Scientist: The starting design is a 63-residue minibinder against a bacterial carbon monoxide dehydrogenase subunit G.

The target sequence, possibly a single domain of that protein, is: MGVFSAKTTAEAVVPHERSRIWDVLVDPTLVAQMTPFVKRIDASGDYWRWSMTGLEVLGVGFAPSFTERMVLEDQERLEFHHEPPENEKERAGVNGWYDLSEAQGGTRLETSLEICVSLPLPRAAGPAVRSTMKGVMATMGDRFSKNLLDYLAKG

The binder starts as: MKFKFELEEEGAKLSVKIDDENITKEDAKELIINIVRNYLEELGYSKEEIEEALKELEKELNQ

Predicted complex (target, then binder):
Amino acid sequence: MGVFSAKTTAEAVVPHERSRIWDVLVDPTLVAQMTPFVKRIDASGDYWRWSMTGLEVLGVGFAPSFTERMVLEDQERLEFHHEPPENEKERAGVNGWYDLSEAQGGTRLETSLEICVSLPLPRAAGPAVRSTMKGVMATMGDRFSKNLLDYLAKG
Amino acid sequence: MKFKFELEEEGAKLSVKIDDENITKEDAKELIINIVRNYLEELGYSKEEIEEALKELEKELNQ
């Protein structure tokens, strides 16, 4: 089993009120609808369980489900911490945060995400695995951003 | 949609497959472009080399 990680950070000024952006970020149904490769997000208490589209990297398939403990500071910050259910092992997980603050022209939205996966691949597969992880993260982020702006413009 | 992408470079192989009815053609194309960009960066190619390779890739994906 190899362990591979990738980290991404991003920042933008979204031309909308903090509360409207926040209401999307804390709604698992909207987040799942706005993000490609996410089948659904099931929320129970402080925990969100993500179910992702399966993909295959170097002949190794995985369709991860992972459980995140959410920590919310109303309209300012959400943190997510990988925390598998008791007696379960998860081969993927995310640790990170989103931060919202006031800015000229709207709301400054900042994020830092670190994704870790465990695959039956050697360390020499690292470039292929990490580039796939970063590619998925970039695509999810780009599409979420577009869908978020479209959603906010309507309403 | 069902999509498969493979690339071999100097003893390294990149292979990605997607089989999900809810993935649009546009999302799959963007994914492949982003994966290849990061892959070439990992291998140490220059920004100019990467841009040229992505231009050719995009042409191929639109066929």

How does it sit on the target?

Colleague: All structures and outcomes here come from computation, not from measurement. The binder's second strand pairs with the target, with backbone hydrogen bonds from its Ser15 and Lys17 to target Leu58 and Glu56. Its first helix lies along a target helix, spanning target Pro127 to Arg143, while binder Ile23 and Leu31 rest against target Phe37. This design is our reference until another improves on it.

Scientist: If we swap in K17Y, does the binder hold onto the target any differently?

Colleague: Yes, it is predicted to hold far less well. Like lysine, the tyrosine on the second strand rests against target Glu56 and keeps the backbone hydrogen bond. Binder Ser15 trades its packing against target Leu58 for a hydrogen bond to that residue's backbone. Losing a positive charge beside a glutamate may matter, but the contacts hardly explain so large a drop.

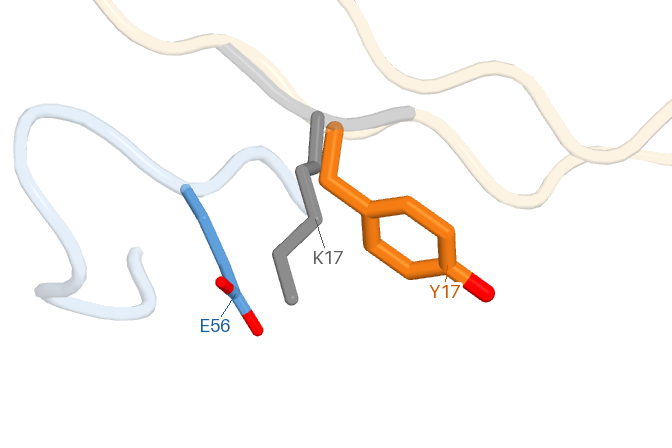
K17Y beside target Glu56, with the old side chain in gray, the new one in orange and target residues in blue. In every panel, a dashed line is a polar contact in that particular model; some don't hold up in repeat predictions, and the text doesn't count them.

Scientist: Give a verdict on V16E: tighter, looser, or the same binding?

Colleague: Much looser, by prediction. Binder Val16 reaches from the second strand to target Thr132. With glutamate there is no reliable placement of the binder, so its contacts are unknown. A likely cause is the cost of burying a charge where a small nonpolar side chain sits.

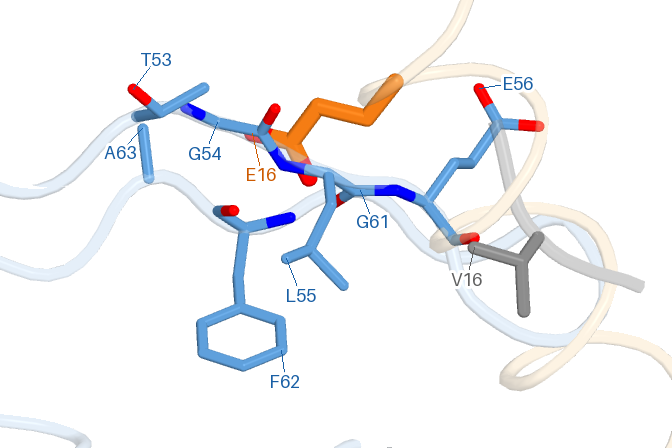
V16E laid onto the reference pose, near target Thr53 to Glu56 and Gly61 to Ala63.

Scientist: Rate K17H: helps, hurts, or neutral?

Colleague: It hurts predicted binding. Histidine keeps the backbone bond to target Glu56 but no longer lies against that residue, and binder Ser15 makes the same trade as with K17Y. Both results suggest that a flexible, positive side chain suits this spot better than a ring.

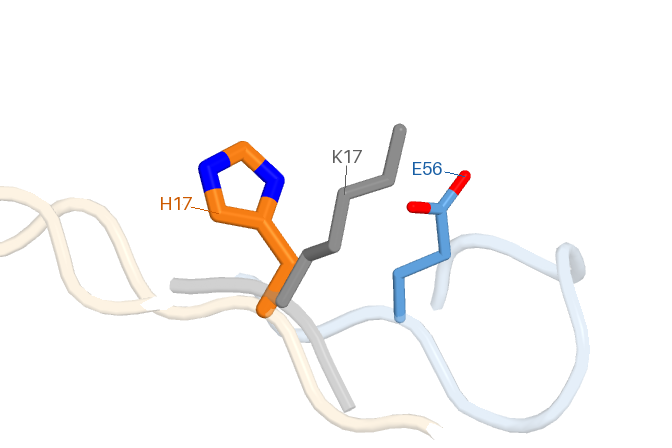
K17H next to target Glu56.

Scientist: If D27L goes into the binder, is the complex more or less stable?

Colleague: More stable, as modelled. Asp27, on the binder's first helix, forms a salt bridge with target Arg143. Leucine gives that up and nestles against target Pro36, Phe37 and Arg143. Binder Glu30 takes over the bridge to the arginine, and binder Ile35 gains contact with target Gly135. The benefit probably comes from covering a nonpolar patch while the charge still finds a partner. This design becomes the reference.

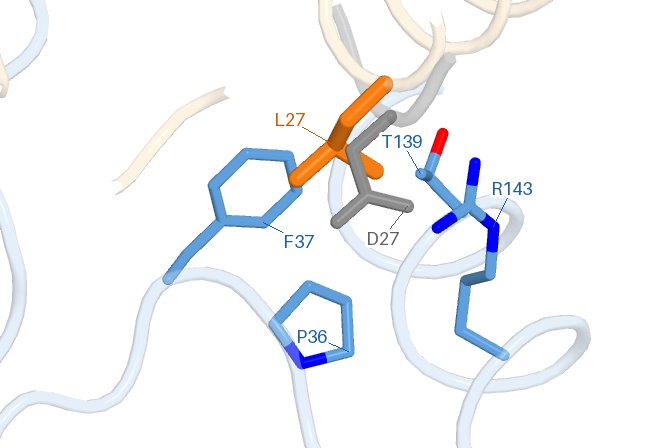
D27L among target Pro36, Phe37, Thr139 and Arg143.

Scientist: Up, down, or flat: how does S15L affect binding?

Colleague: Down, in the prediction. The strand keeps its backbone bond to target Leu58, but the new leucine lacks serine's close fit against that residue. A salt bridge appears between binder Lys17 and target Glu56, apparently without making up the loss. The branched side chain may fit this edge poorly.

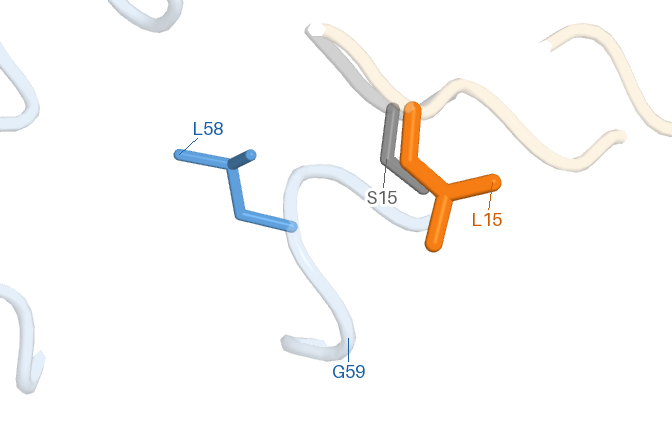
S15L by target Leu58 and Gly59.

Scientist: With I35Y swapped in, does the binder's hold change?

Colleague: Yes, its predicted hold is far weaker. Ile35, on the binder's first helix, fits against target Thr132 and Gly135. The tyrosine design has no trustworthy bound arrangement, so I can only infer that the ring is too large for the space between the helices.

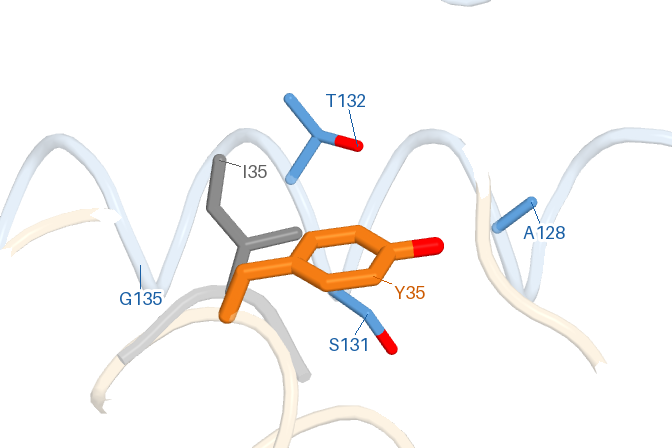
I35Y with target Ala128, Ser131, Thr132 and Gly135.

Scientist: What is the verdict on Y39F: tighter, looser, or the same?

Colleague: Tighter, as computed. Either ring, further along the binder's first helix, lies against target Pro127, Ala128 and Ser131, so the contacts do not reveal the reason. Removing the hydroxyl may spare the cost of taking a polar group out of water beside a largely nonpolar surface. The reference now carries D27L and Y39F.

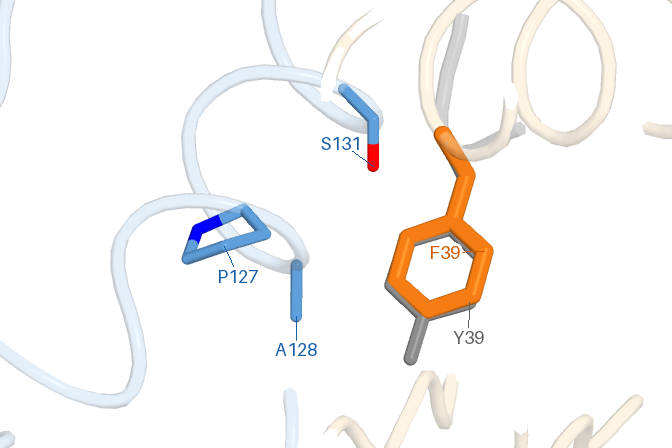
Y39F beside target Pro127, Ala128 and Ser131.

Scientist: Does S15A help, hurt, or come out neutral?

Colleague: Neutral, in the prediction. Alanine keeps both the backbone bond and the packing that serine has with target Leu58, so the serine hydroxyl seems dispensable. A tie leaves the reference unchanged.

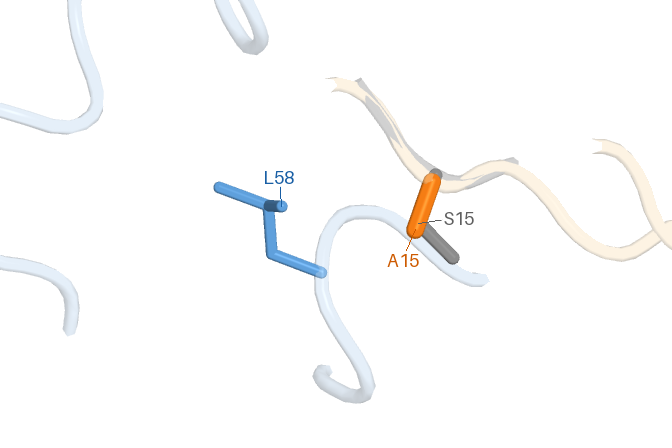
S15A next to target Leu58.

Scientist: Would the complex be more or less stable with I35G?

Colleague: Much less stable, by prediction. Isoleucine fills the space against target Thr132 and Gly135, whereas glycine only grazes target Ser131 and Gly135. Binder Phe39 also comes away from target Pro127 and Ala128, although binder Glu30 gains packing against target Arg143. Glycine probably leaves a cavity and may loosen the helix too.

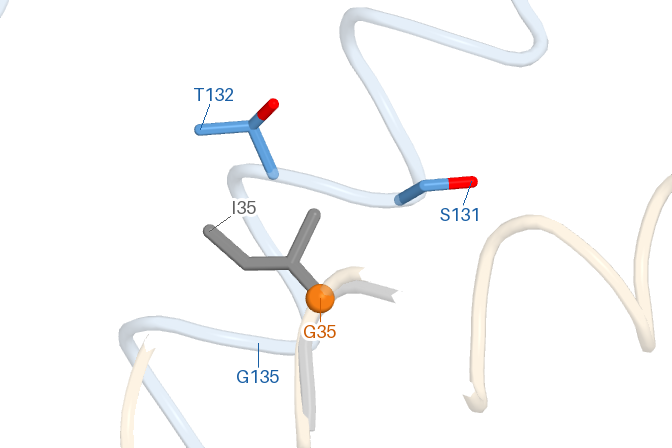
I35G facing target Ser131, Thr132 and Gly135.

Scientist: Is binding up, down, or flat with I23V?

Colleague: Flat, as modelled. This residue lies in the loop before the binder's first helix, and valine reaches target Phe37 just as isoleucine does. The smaller side chain seems sufficient, but the reference keeps Ile23.

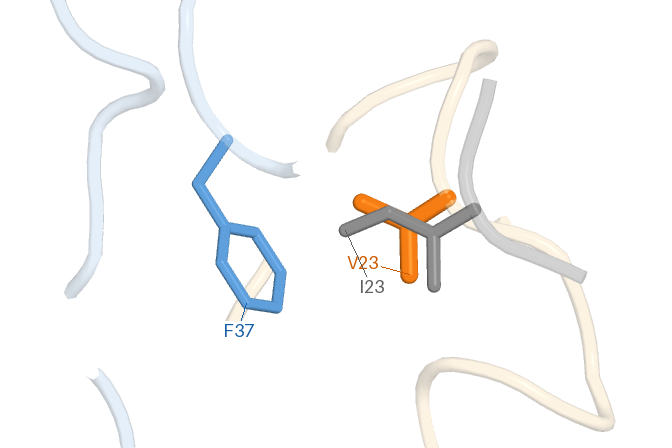
I23V beside target Phe37.

Scientist: If we put in L14M, does the binder hold on any differently?

Colleague: Not really; the predicted hold is about the same. From the binder's second strand, both leucine and methionine meet target Ala128. They are nonpolar and similar in volume, which plausibly makes them interchangeable here. Leucine stays.

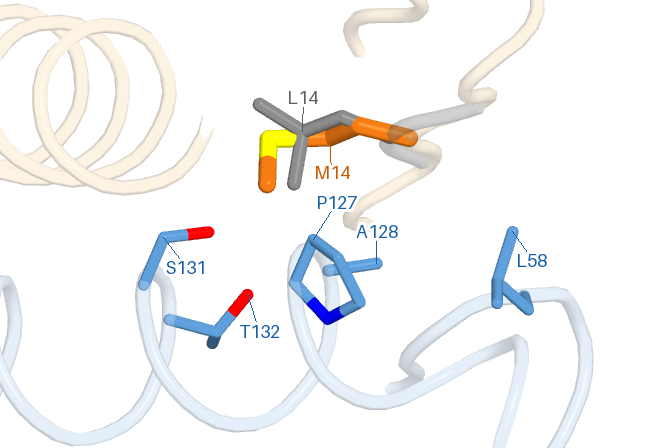
L14M near target Leu58, Pro127, Ala128, Ser131 and Thr132.

Scientist: Tighter, looser, or the same for F39M?

Colleague: Predicted binding is much looser. The binder's phenylalanine covers target Pro127, Ala128 and Ser131, while methionine merely brushes that serine. Binder Glu42 also loses its packing against target Arg130. Being nonpolar appears insufficient here, and the patch probably needs the broad, rigid face of a ring.

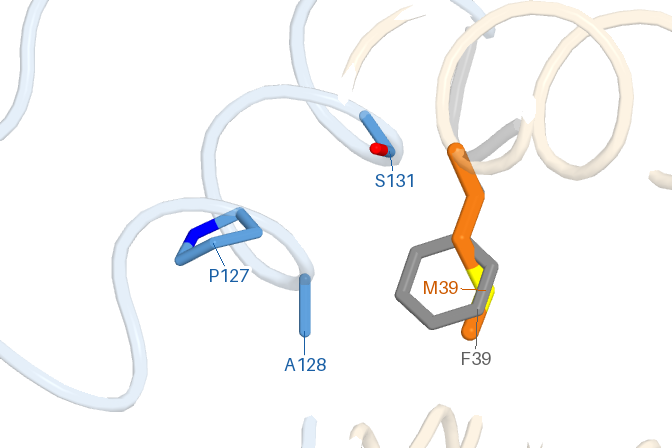
F39M with target Pro127, Ala128 and Ser131.

Scientist: How do you rate L14W: helpful, harmful, or neutral?

Colleague: Very harmful to predicted binding. Tryptophan keeps leucine's contact with target Ala128 and also reaches target Leu58, but binder Ser15 loses its own packing there. Since methionine is tolerated, bulk is the likely trouble, perhaps crowding the paired strands. An added contact need not mean a better fit.

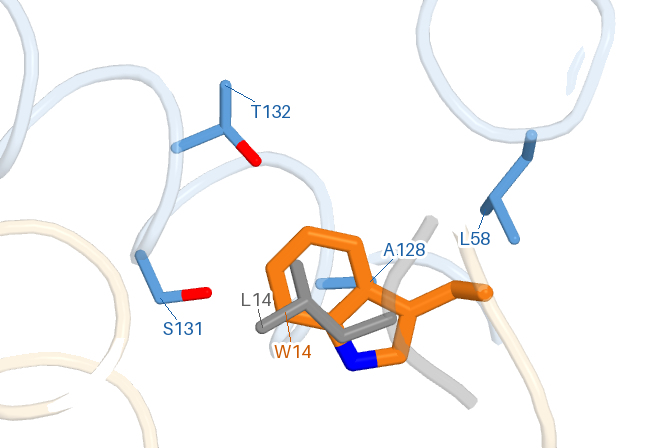
L14W among target Leu58, Ala128, Ser131 and Thr132.

Scientist: If L27K goes in, is the complex more or less stable?

Colleague: Far less stable, as computed. The binder's leucine lies against target Pro36, Phe37 and Arg143, and lysine retains only a faint contact with the arginine. It likely leaves the nonpolar patch uncovered while bringing like charges together. Leucine thus fares better than either charged residue tried here.

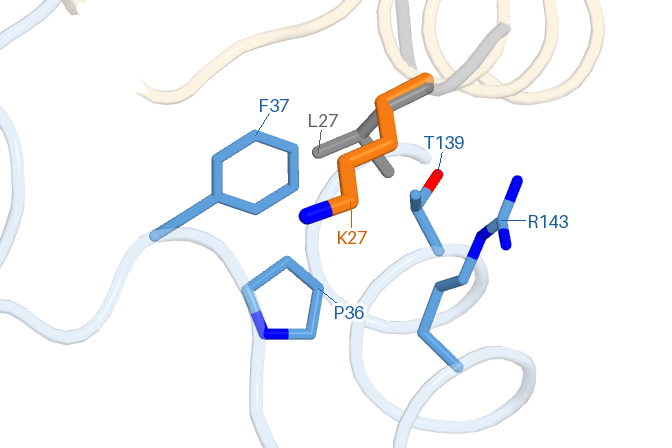
L27K near target Pro36, Phe37, Thr139 and Arg143.

Scientist: Up, down, or flat for K13N?

Colleague: Flat, by prediction. Lysine and asparagine at this position on the second strand both just skim target Leu58 and Ala128, so there seems little to gain or lose. The reference keeps Lys13.

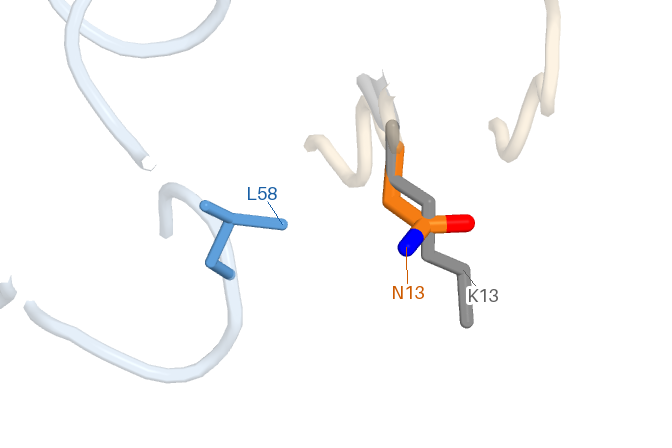
K13N by target Leu58.

Scientist: Does swapping in F39Q change how the binder holds on?

Colleague: Yes, it is expected to lose much of its hold. The ring's packing over target Pro127, Ala128 and Ser131 gives way to a backbone hydrogen bond to that serine. Binder Leu14 also loses its packing with target Ala128, as does binder Glu42 with target Arg130. Together with F39M, this suggests that the ring seats this end of the interface.

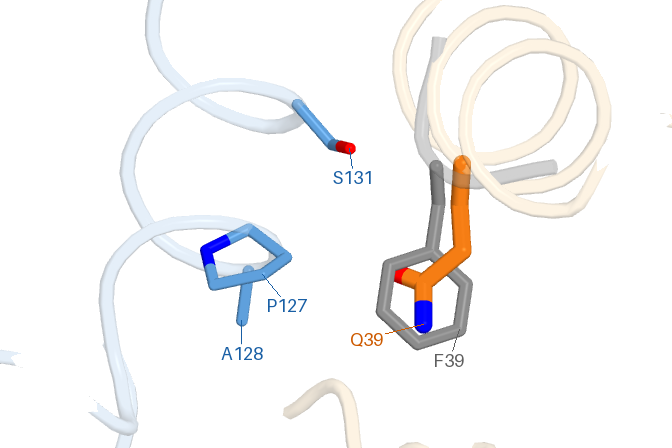
F39Q facing target Pro127, Ala128 and Ser131.

Scientist: Your verdict on I50V: tighter, looser, or the same?

Colleague: The same, as modelled. The position is on the binder's second helix, where neither side chain makes lasting contact with the target. Binder Glu42 loses its packing against target Arg130 at no evident cost, so that loss alone is unlikely to explain F39M or F39Q. Isoleucine stays.

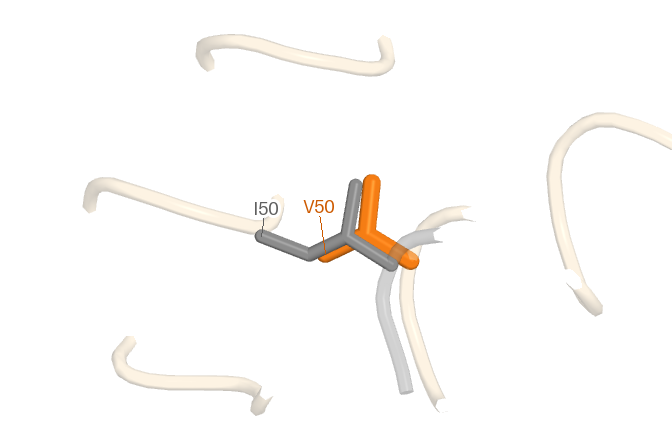
I50V, with no target residue near enough to be drawn.

Scientist: Rate I35N: does it help, hurt, or do neither?

Colleague: It hurts predicted binding greatly. Asparagine still meets target Gly135 but loses target Thr132, and binder Leu14 comes off target Ala128. Binder Glu30 shifts away from target Thr139 and Asp142 to lie against Arg143. Given the tyrosine and glycine results, this position seems to need both moderate size and nonpolar character.

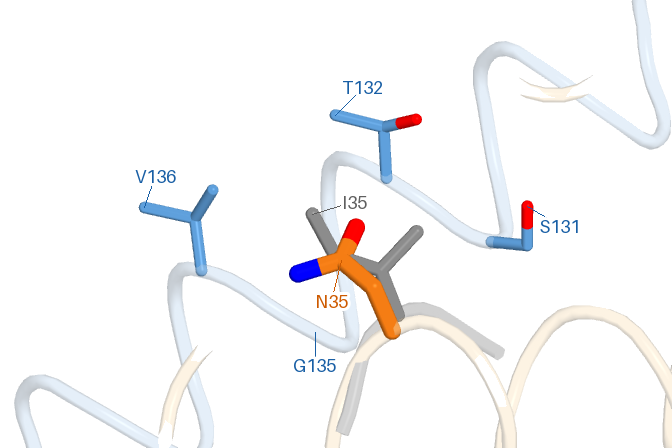
I35N beside target Ser131, Thr132, Gly135 and Val136.

Scientist: Would S15E make the complex more or less stable?

Colleague: About equally stable, in the prediction. Glutamate preserves serine's backbone bond and packing with target Leu58 and adds a hydrogen bond to the backbone of target Gly59. That bond may simply replace one to water. Serine, alanine and glutamate all keep the packing that S15L loses, which may be why they tie. The reference keeps Ser15.

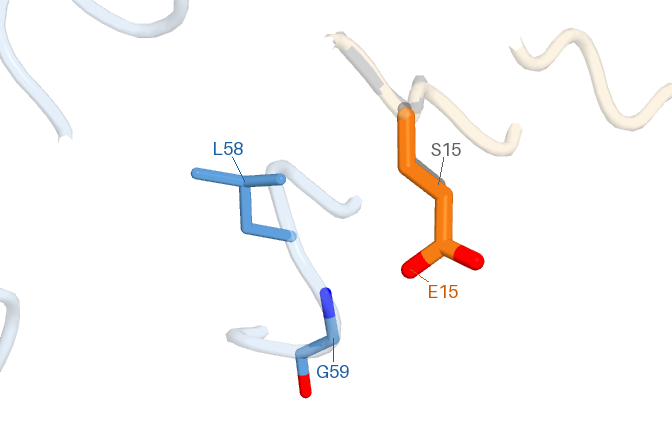
S15E next to target Leu58 and Gly59.

Scientist: Which design is best overall?

Colleague: The one carrying D27L and Y39F. Its predicted binding is far better than that of the starting design, and its interface is modelled with confidence.

Its sequence is: MKFKFELEEEGAKLSVKIDDENITKELAKELIINIVRNFLEELGYSKEEIEEALKELEKELNQ

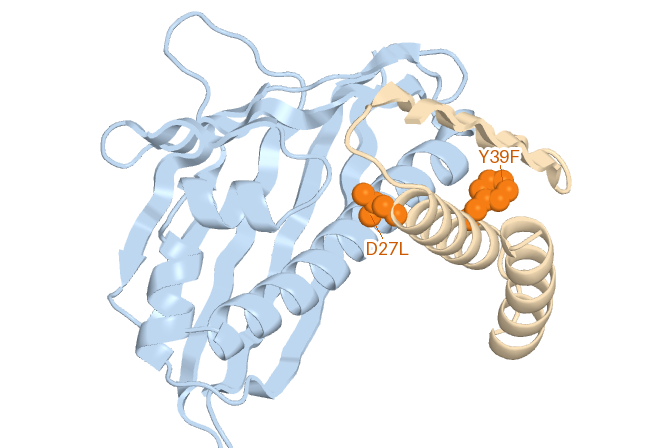
The whole final complex, with the target in pale blue, the binder in pale orange and the side chains from D27L and Y39F as orange spheres.

Scientist: So what does this target want from a binder?

Colleague: The predictions favor well-fitted nonpolar side chains along the binder's first helix. That means leucine at position 27 against target Pro36, Phe37 and Arg143, with binder Glu30 nearby to pair with the arginine. It means isoleucine at 35 against target Thr132 and Gly135, and an aromatic ring at 39, preferably phenylalanine, over target Pro127, Ala128 and Ser131.

Along the binder's second strand, they favor backbone pairing with target Glu56 and Leu58, supported by leucine or methionine at binder position 14, valine at 16 and lysine at 17. Binder position 15 accepts serine, alanine or glutamate, and positions 13, 23 and 50 each tolerate the one substitution tried.

In the binder, the predictions argue against a charge at 27, glutamate at 16, tyrosine or histidine at 17, tryptophan at 14 and leucine at 15. They also disfavor giving up the ring at 39, or making 35 much larger, much smaller or polar.